# Design review: a nanobody against the sporulation protein YabP

## The starting design and how it sits

The target is YabP, a sporulation protein from Bacillaceae; the stretch used here may be only one domain of it. The binder is a nanobody. Residues are numbered sequentially along each chain, not by an antibody scheme.

Target sequence: MDSTGGKTVEHDVTMRGRKVIEITGVKQVESFDSEEFLLETVMGFLSIRGQNLQMKNLDVDKGVVSIKGKVYDLVYVDEHGGDKAKGLFSKLFK

Starting binder sequence: QVQLQESGGGLVQAGGSLRLSCAASGTTISNKIMGWYRQAPGKQREWVAGINTRGNTDYADFVKGRFTISRDNAKNTVFLQMNSLKPEDTAVYYCNRLKPFRYYDDDPWGKGTQVTVSS

Co-folded model of the target and the binder:
Amino acid sequence: MDSTGGKTVEHDVTMRGRKVIEITGVKQVESFDSEEFLLETVMGFLSIRGQNLQMKNLDVDKGVVSIKGKVYDLVYVDEHGGDKAKGLFSKLFK
Amino acid sequence: QVQLQESGGGLVQAGGSLRLSCAASGTTISNKIMGWYRQAPGKQREWVAGINTRGNTDYADFVKGRFTISRDNAKNTVFLQMNSLKPEDTAVYYCNRLKPFRYYDDDPWGKGTQVTVSS
Repeated sequence: MDSTGGKTVEHDVTMRGRKVIEITGVKQVESFDSEEFLLETVMGFLSIRGQNLQMKNLDVDKGVVSIKGKVYDLVYVDEHGGDKAKGLFSKLFK
Repeated sequence: QVQLQESGGGLVQAGGSLRLSCAASGTTISNKIMGWYRQAPGKQREWVAGINTRGNTDYADFVKGRFTISRDNAKNTVFLQMNSLKPEDTAVYYCNRLKPFRYYDDDPWGKGTQVTVSS
């Protein structure tokens, strides 16, 4: 069902040439530097690690982040692999 | 190379206060989630407090209401205000960035700052 009055909040990860990665469904950029990005997405917290990572584009309203650099890992850091006592530190302090 | 320098520890009587500082160099903390940790002799290092990039904070239950984490991004520094100190708070205190649960440990730890609380 397509809602013309609502936002599309699909979470996709597209990597082109292992040089650029575009992530949709992003709610917040929690932290970043040239070696790691931590994103809150509609599908959970996503850690992206790599080398010479740079935020090429950030569109908070559309929930899109583009990262340039050489990606090594993409890992979802949620309850299945982590601490269950506080639900990922109360969603990393809200 | 990232360097973290903790300071402000010392000897204090129970009920007293201390303010710890953690100056970072070789990295910018404003875009990172930062935390304080502590390690008592013979125990594992444990998380104490954290502050995200938006300034929101959280605390381990054993320090809630007594400790306050803050940061000054212009000085690239994180602070821990410790009030109502108890002998159980005796430990070496460290700062570092908070990492995802999947383990990846290539950030160095500083030497820490000793906090000793006498009864």

All three CDRs of the starting design touched the target. In CDR1, Asn31 hydrogen-bonded with target Phe32, Lys32 formed a salt bridge with target Asp33, and Ile33 sat against target Leu92 and Phe93. In CDR2, Asn52, Asn56 and Asp58 gathered around target Phe93, while Arg54 paired with target Glu30. In CDR3, Arg97 met the acidic pair Asp33 and Glu36, with Leu98, Pro100 and Tyr104 lying over target Phe89, Val77 and Arg49. Framework Trp47 also leaned on Phe89 and Phe93.

Every structure and every binding effect described here was computed; none was measured.

## D58N

Asp58, in CDR2, lay against target Phe93. This mutation kept the side chain's size but removed its negative charge. The binder bearing D58N was predicted to underperform the best design so far by a wide margin. The model gave no reliable placement for Asn58, so its contacts cannot explain the drop. The lost charge is the likeliest cause, although no charged partner had been seen for Asp58.

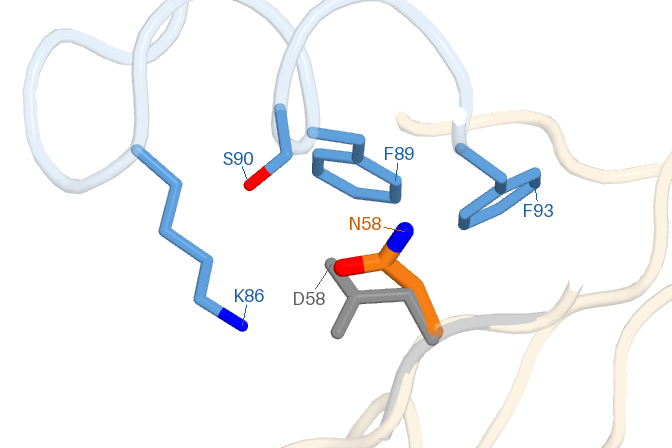
D58N laid onto the earlier design's pose, with the old side chain gray, the new one orange, and target residues Lys86, Phe89, Ser90 and Phe93 blue. Here and below, any dashes link polar atoms that lie close in one sampled model; only those that persist from model to model count as bonds in the text.

## I33K

Ile33, in CDR1, rested on target Leu92 and Phe93, a greasy pair. The mutation put a long, charged lysine there. Following I33K, the modelled complex showed badly impaired binding, and the starting design remained the best so far. Lys33 could not be placed with confidence either. A likely reason is that a positive charge is poorly suited to a hydrophobic spot.

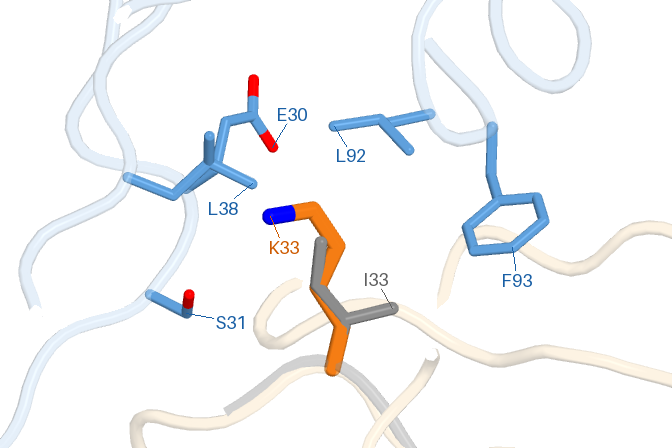
I33K laid onto the earlier design's pose, with target residues Glu30, Ser31, Leu38, Leu92 and Phe93.

## R97K + K99R

These two CDR3 mutations exchanged one basic residue for another. Arg97 held target Asp33 and Glu36 by salt bridges; Lys99 had no steady contact. Summary for R97K + K99R: a predicted improvement, so both mutations were carried forward. Lys97 kept both acidic partners, and Arg99 added a salt bridge to Glu36. Ile33 also gained a backbone hydrogen bond to Ser31, while the Asn31 side chain lost its bond to the Phe32 backbone. The extra charge pairing probably helped, but the two mutations were not separated.

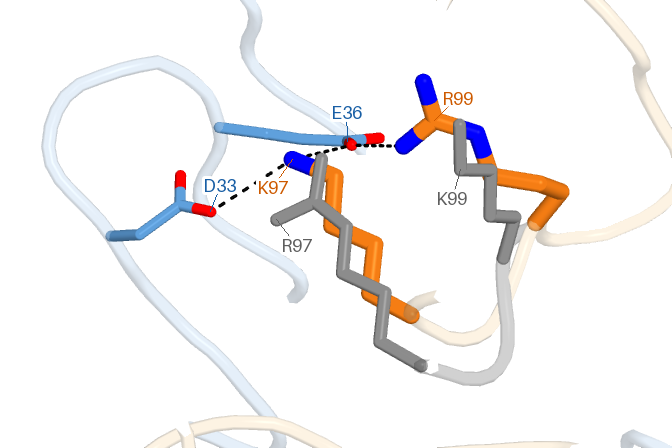
R97K + K99R beside target residues Asp33 and Glu36.

## N52Y + R54Q

Both positions are in CDR2. Asn52 hydrogen-bonded to the backbone of target Leu92 and lay against Phe93; Arg54 formed a salt bridge with Glu30. With N52Y + R54Q introduced, binding to the target was predicted to weaken severely. Neither new side chain had a dependable position. The pair gave up a compact polar group and a positive charge together, and which loss mattered more is unresolved.

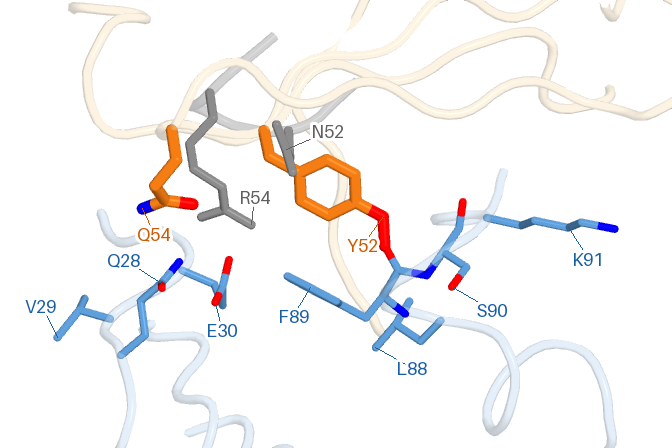
N52Y + R54Q near target residues Gln28, Val29, Glu30, Leu88, Phe89, Ser90 and Lys91.

## N52W + D58W

This variant placed two large aromatic residues in CDR2, replacing Asn52, with its Leu92 and Phe93 contacts, and Asp58, which sat on Phe93. In comparison to the best design so far, the binder carrying N52W + D58W showed a large predicted loss of affinity. The binder shifted: Trp52 settled on Glu30, Phe45, Leu88 and Phe89, and Trp58 on Phe89. Ile33 and Asn56 lost their hold on Phe93. The added bulk probably disrupted the packing around Phe93, though the pair cannot be split.

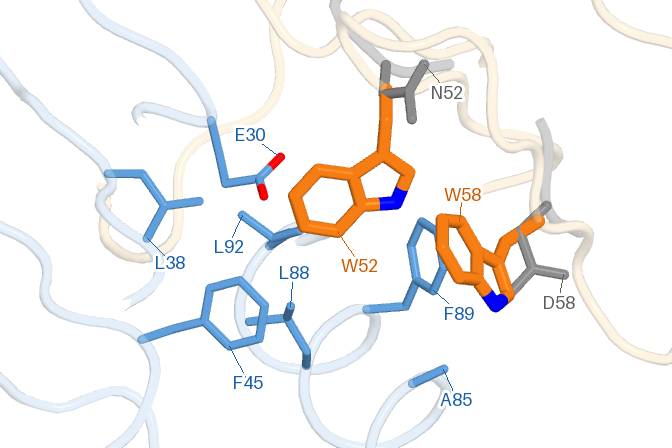
N52W + D58W near target residues Glu30, Leu38, Phe45, Ala85, Leu88, Phe89 and Leu92.

## R54G + R99K

Arg54 in CDR2 paired with target Glu30, and Arg99 in CDR3 with Glu36. One mutation removed a side chain; the other returned position 99 to lysine. The binder bearing R54G + R99K was predicted to perform about like the best design so far, which stayed in place. Both salt bridges vanished, the pose shifted, and Arg102 left Val75. These exposed charge pairs may contribute little, but opposing effects could also have cancelled.

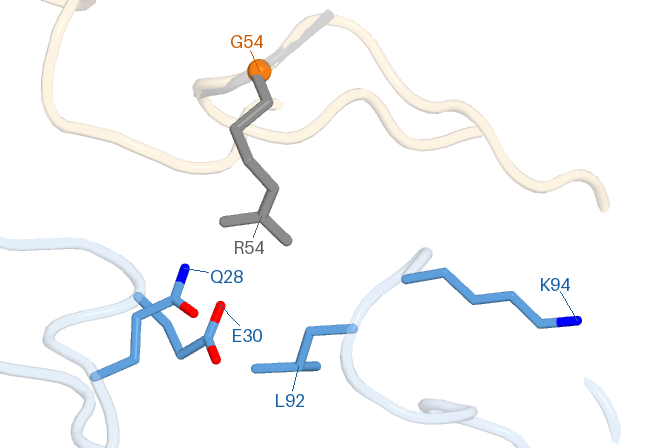
The R54G change, with target residues Gln28, Glu30, Leu92 and Lys94.

## N56W + Y104E

Asn56 in CDR2 touched target Phe93 and Lys94 and hydrogen-bonded to their backbones. Tyr104 in CDR3 lay on Arg49. Following N56W + Y104E, the predicted complex showed impaired binding. Trp56 made only glancing contact with Leu92 and Lys94, and Glu104 had no steady partner. The pose moved, costing the Lys32 salt bridge to Asp33 and Trp47's contact with Phe93. Tryptophan's bulk may have forced the shift, but the share owed to each mutation is unknown.

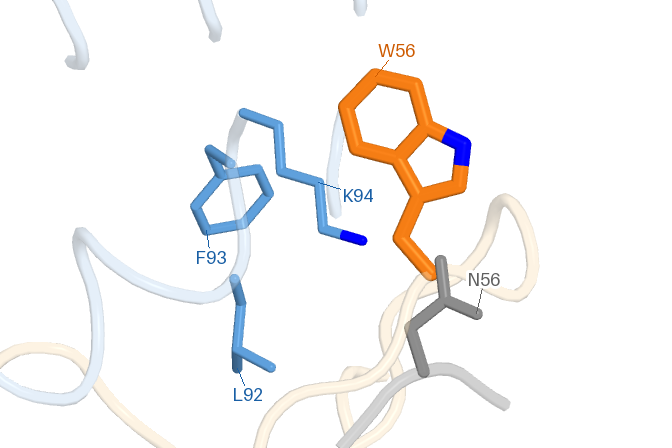
The N56W change, with target residues Leu92, Phe93 and Lys94.

## T53I + T57S

Both threonines are in CDR2 and made only slight contact, Thr53 with target Glu30 and Thr57 with Phe93. Summary for T53I + T57S: a neutral change, by prediction. Ile53 lay more fully on Glu30, while Ser57 stayed at the margin of Phe93. Elsewhere, Lys97 lost its salt bridge to Glu36 and Arg54 gained contact with Gln28. A hydrophobic side chain against an acidic one probably offers little.

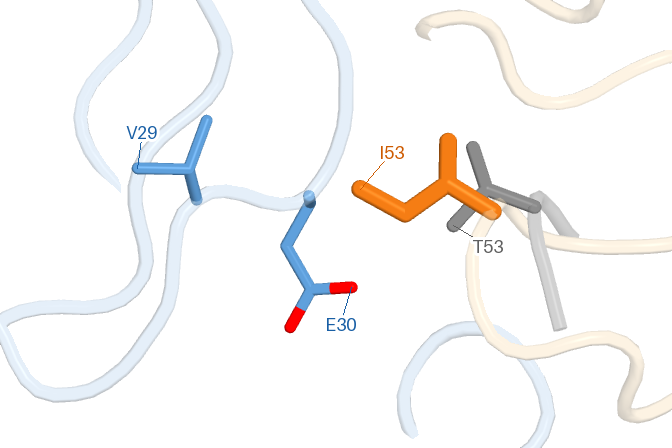
The T53I change, with target residues Val29 and Glu30.

## K32R

Lys32, in CDR1, formed a salt bridge with target Asp33. The mutation preserved its positive charge. With K32R introduced, binding was predicted to stay about the same, and Lys32 was retained for the time being. Arg32 nevertheless reached further, hydrogen-bonding to Ser31, touching Phe32, and pairing with both Asp33 and Glu36. Lys97 and Arg99 already served this acidic patch, which may be why more contacts brought no clear gain.

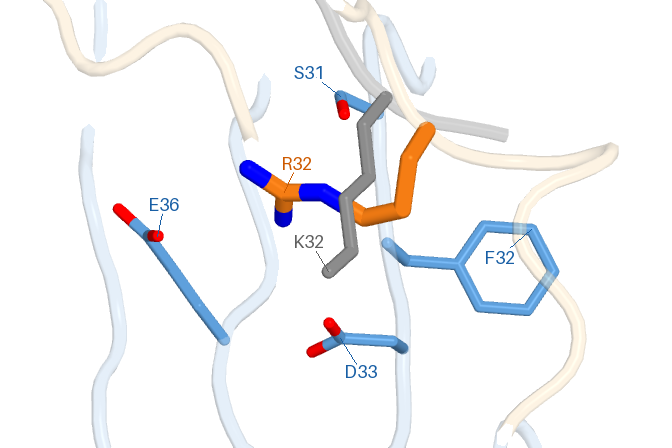
K32R beside target residues Ser31, Phe32, Asp33 and Glu36.

## N52S

Asn52 hydrogen-bonded to the backbone of target Leu92 and packed against Phe93. Serine is polar too, but shorter. In comparison to the best design so far, the binder carrying N52S showed a predicted loss of affinity. Ser52 only grazed Leu92 and Phe93, the pose shifted, and Lys32 lost its salt bridge to Asp33. Serine was probably too short to replace asparagine's contacts.

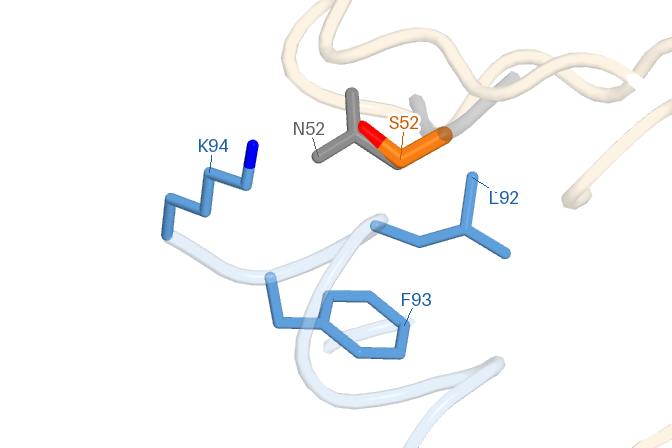
N52S near target residues Leu92, Phe93 and Lys94.

## N56H + R99G

Asn56 bonded to the backbones of target Phe93 and Lys94, and Arg99 formed a salt bridge with Glu36. The binder bearing N56H + R99G was predicted to underperform the best design so far. His56 kept the hydrogen bond to Lys94's backbone, but Gly99 had no side chain to offer Glu36. Trp47, Asn52 and Asp58 all came away from Phe93. That scattered loss fits the weaker prediction, without showing which mutation began it.

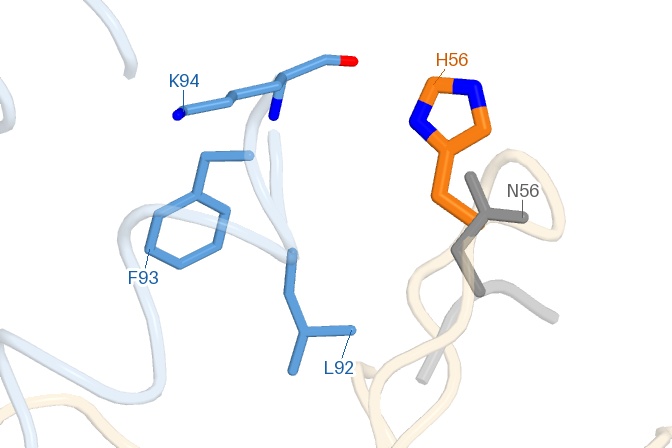
The N56H change, with target residues Leu92, Phe93 and Lys94.

## N56D + D107E

Here Asn56, with its Phe93 and Lys94 contacts, became aspartate, and Asp107 in CDR3, which just reached target Arg49, became glutamate. Following N56D + D107E, the complex showed essentially unchanged predicted binding. Asp56 lost its former contacts and merely brushed Phe89; Glu107 had no steady partner. Asn56's contacts therefore may not be essential, although the pose shifted and the second mutation clouds the comparison.

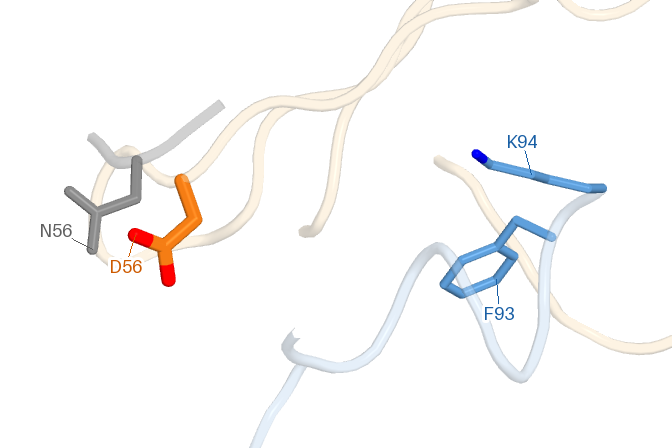
The N56D change, with target residues Phe93 and Lys94.

## K32R + L98F

K32R returned, this time with a CDR3 mutation. Lys32 paired with target Asp33, and Leu98 lay on Phe89. Summary for K32R + L98F: a predicted improvement, and both mutations were carried forward. Arg32 again engaged Ser31, Phe32, Asp33 and Glu36, while Phe98 covered both Phe89 and Phe93. K32R alone had made little difference, so the larger aromatic surface at 98 probably mattered, either by itself or together with Arg32.

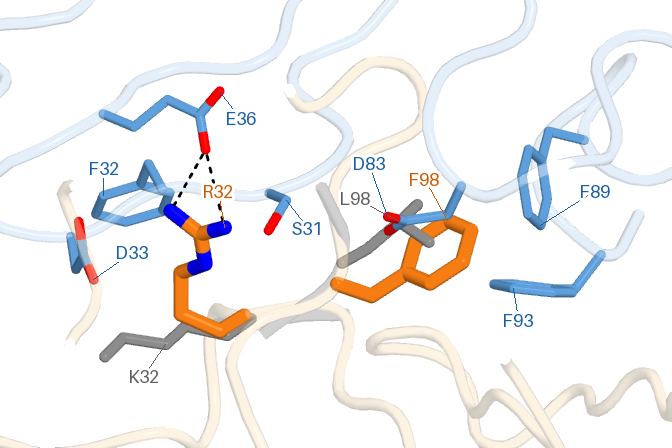
K32R + L98F with target residues Ser31, Phe32, Asp33, Glu36, Asp83, Phe89 and Phe93.

## P100F

Pro100, in CDR3, sat on target Leu38, Val77 and Phe89. The mutation replaced it with a larger aromatic residue. With P100F introduced, binding to the target was predicted to improve, and Phe100 was carried forward. It kept all three neighbors and added Leu92, while Lys97 lost a salt bridge to Glu35. Wider hydrophobic cover is the likely reason, and here a single mutation accounts for the gain.

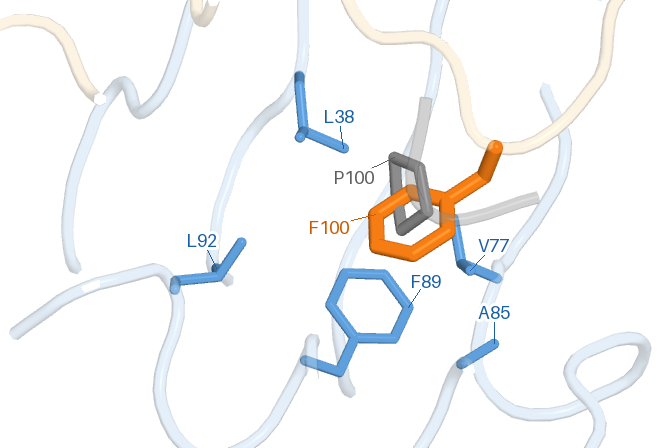
P100F among target residues Leu38, Val77, Ala85, Phe89 and Leu92.

## D58W + R99E

Asp58 rested on target Phe93, and Arg99 lay along Glu36. One mutation added aromatic bulk; the other reversed a charge. In comparison to the best design so far, the binder carrying D58W + R99E showed a large predicted loss of affinity. Trp58 moved onto Lys91 and Leu92, Asn52 and Asn56 lost Phe93, and Glu99 faced Glu36. Repulsion between those like charges probably hurt, but this pair alone cannot apportion the damage.

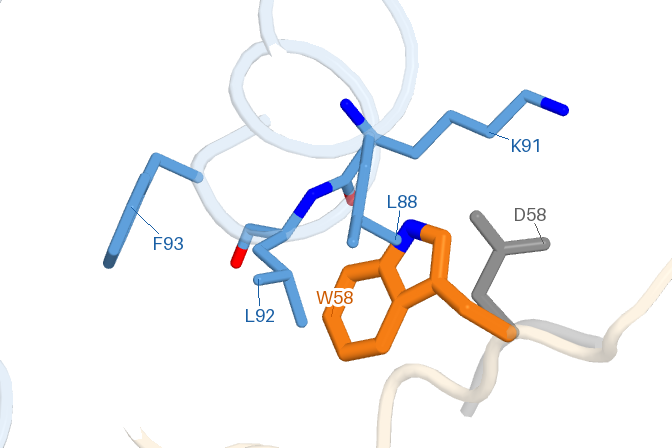
The D58W change, with target residues Leu88, Lys91, Leu92 and Phe93.

## R99L + F101Y

Both positions are in CDR3. Arg99 lay along target Glu36, and Phe101 packed against Val75, Val77 and His80. The binder bearing R99L + F101Y was predicted to fall far short of the best design so far. Leu99 just grazed Phe89, Tyr101 had no steady contact, and the pose shifted. Losing a positive charge near Glu36 and a hydrophobic anchor could both matter; their effects were not separated.

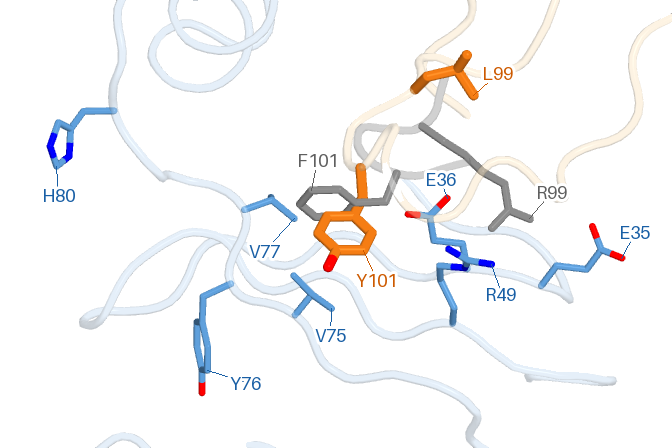
R99L + F101Y with target residues Glu35, Glu36, Arg49, Val75, Tyr76, Val77 and His80.

## D58W

This variant tested tryptophan at 58 alone, again replacing the aspartate that sat on target Phe93. Following D58W, the complex showed severely impaired predicted binding. Trp58 packed on Lys91 and Leu92 and hydrogen-bonded to the Lys91 backbone, yet Trp47, Asn52 and Asn56 all lost Phe93. The new contacts evidently did not compensate. Tryptophan's bulk, the missing negative charge, or both may be responsible.

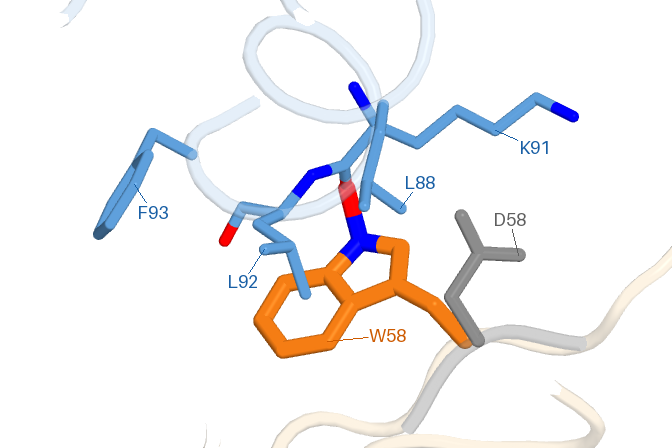
D58W with target residues Leu88, Lys91, Leu92 and Phe93.

## Y104R

Tyr104, in CDR3, no longer had a steady target contact in the best design so far. The mutation made it a charged arginine. Summary for Y104R: a neutral change, by prediction. Arg104 found no steady contact either, which fits a position now outside the working interface.

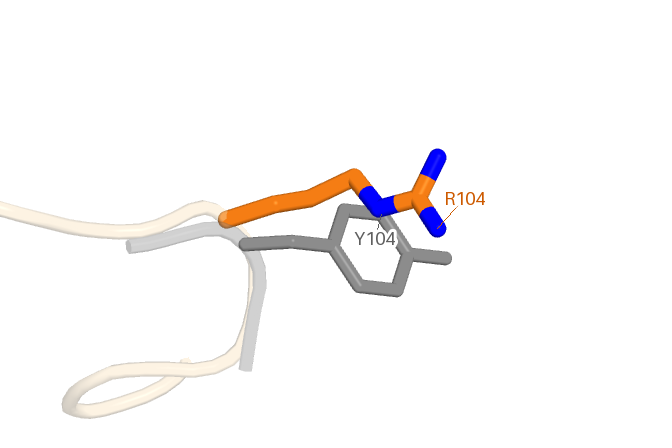
Y104R, with no target residue close enough to be drawn.

## T57I

Thr57, in CDR2, only skimmed target Phe93. The mutation offered a more hydrophobic side chain. With T57I introduced, binding was predicted to stay about the same, so Thr57 was kept. Ile57 touched Phe93 just as lightly, so its added greasiness probably had little to act on.

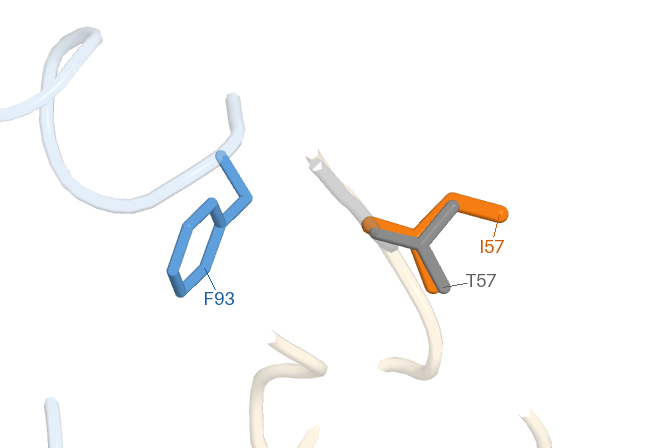
T57I beside target residue Phe93.

## The final design

The best design overall was the one that first carried P100F. It differs from the start by K32R, R97K, L98F, K99R and P100F, and was predicted to bind far better than the starting design.

Final binder sequence: QVQLQESGGGLVQAGGSLRLSCAASGTTISNRIMGWYRQAPGKQREWVAGINTRGNTDYADFVKGRFTISRDNAKNTVFLQMNSLKPEDTAVYYCNKFRFFRYYDDDPWGKGTQVTVSS

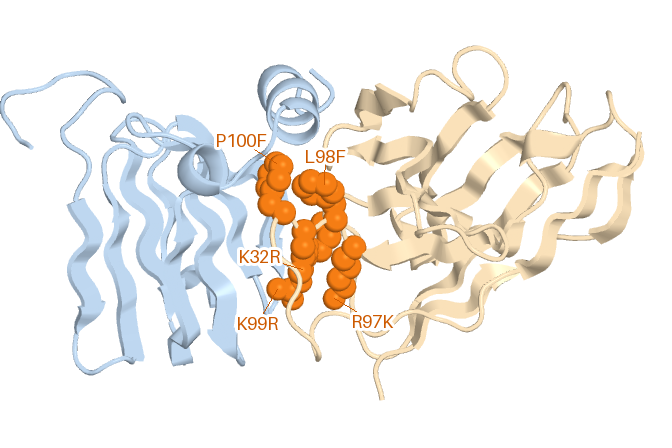
The whole final complex, with the target pale blue, the binder pale orange, and the side chains that differ from the start as orange spheres.

## What this target wants from a binder

The predictions favor a hydrophobic core ringed by charge. At the core, target Leu38, Val77, Phe89, Leu92 and Phe93 suit Ile33, Phe98 and Phe100 on the binder. P100F is the clearest support for aromatic bulk; the case for Phe98 rests on a paired variant. Lysine at 33 is best avoided. Phe101 also packs well, but its importance was tested only alongside R99L.

Beside that core, target Asp33 and Glu36 favor basic side chains at 32, 97 and 99. Lysine and arginine looked interchangeable at 32 when tested alone. At 99, the variants with glycine, leucine or glutamate all fared worse, though each carried a second mutation.

CDR2 calls for restraint. The predictions favor keeping Asn52, whose replacements all lost ground, including serine alone. They favor Asp58 even more strongly, since asparagine and tryptophan each caused a large drop alone. Position 56 is less certain: the variants with tryptophan and histidine fell, while the one with aspartate held level, all in pairs. Positions 53, 57 and 104 offered little leverage in the changes tried, except that Y104E was part of a weaker pair. Bulk added around Phe93 should be checked for whether it displaces the residues already there.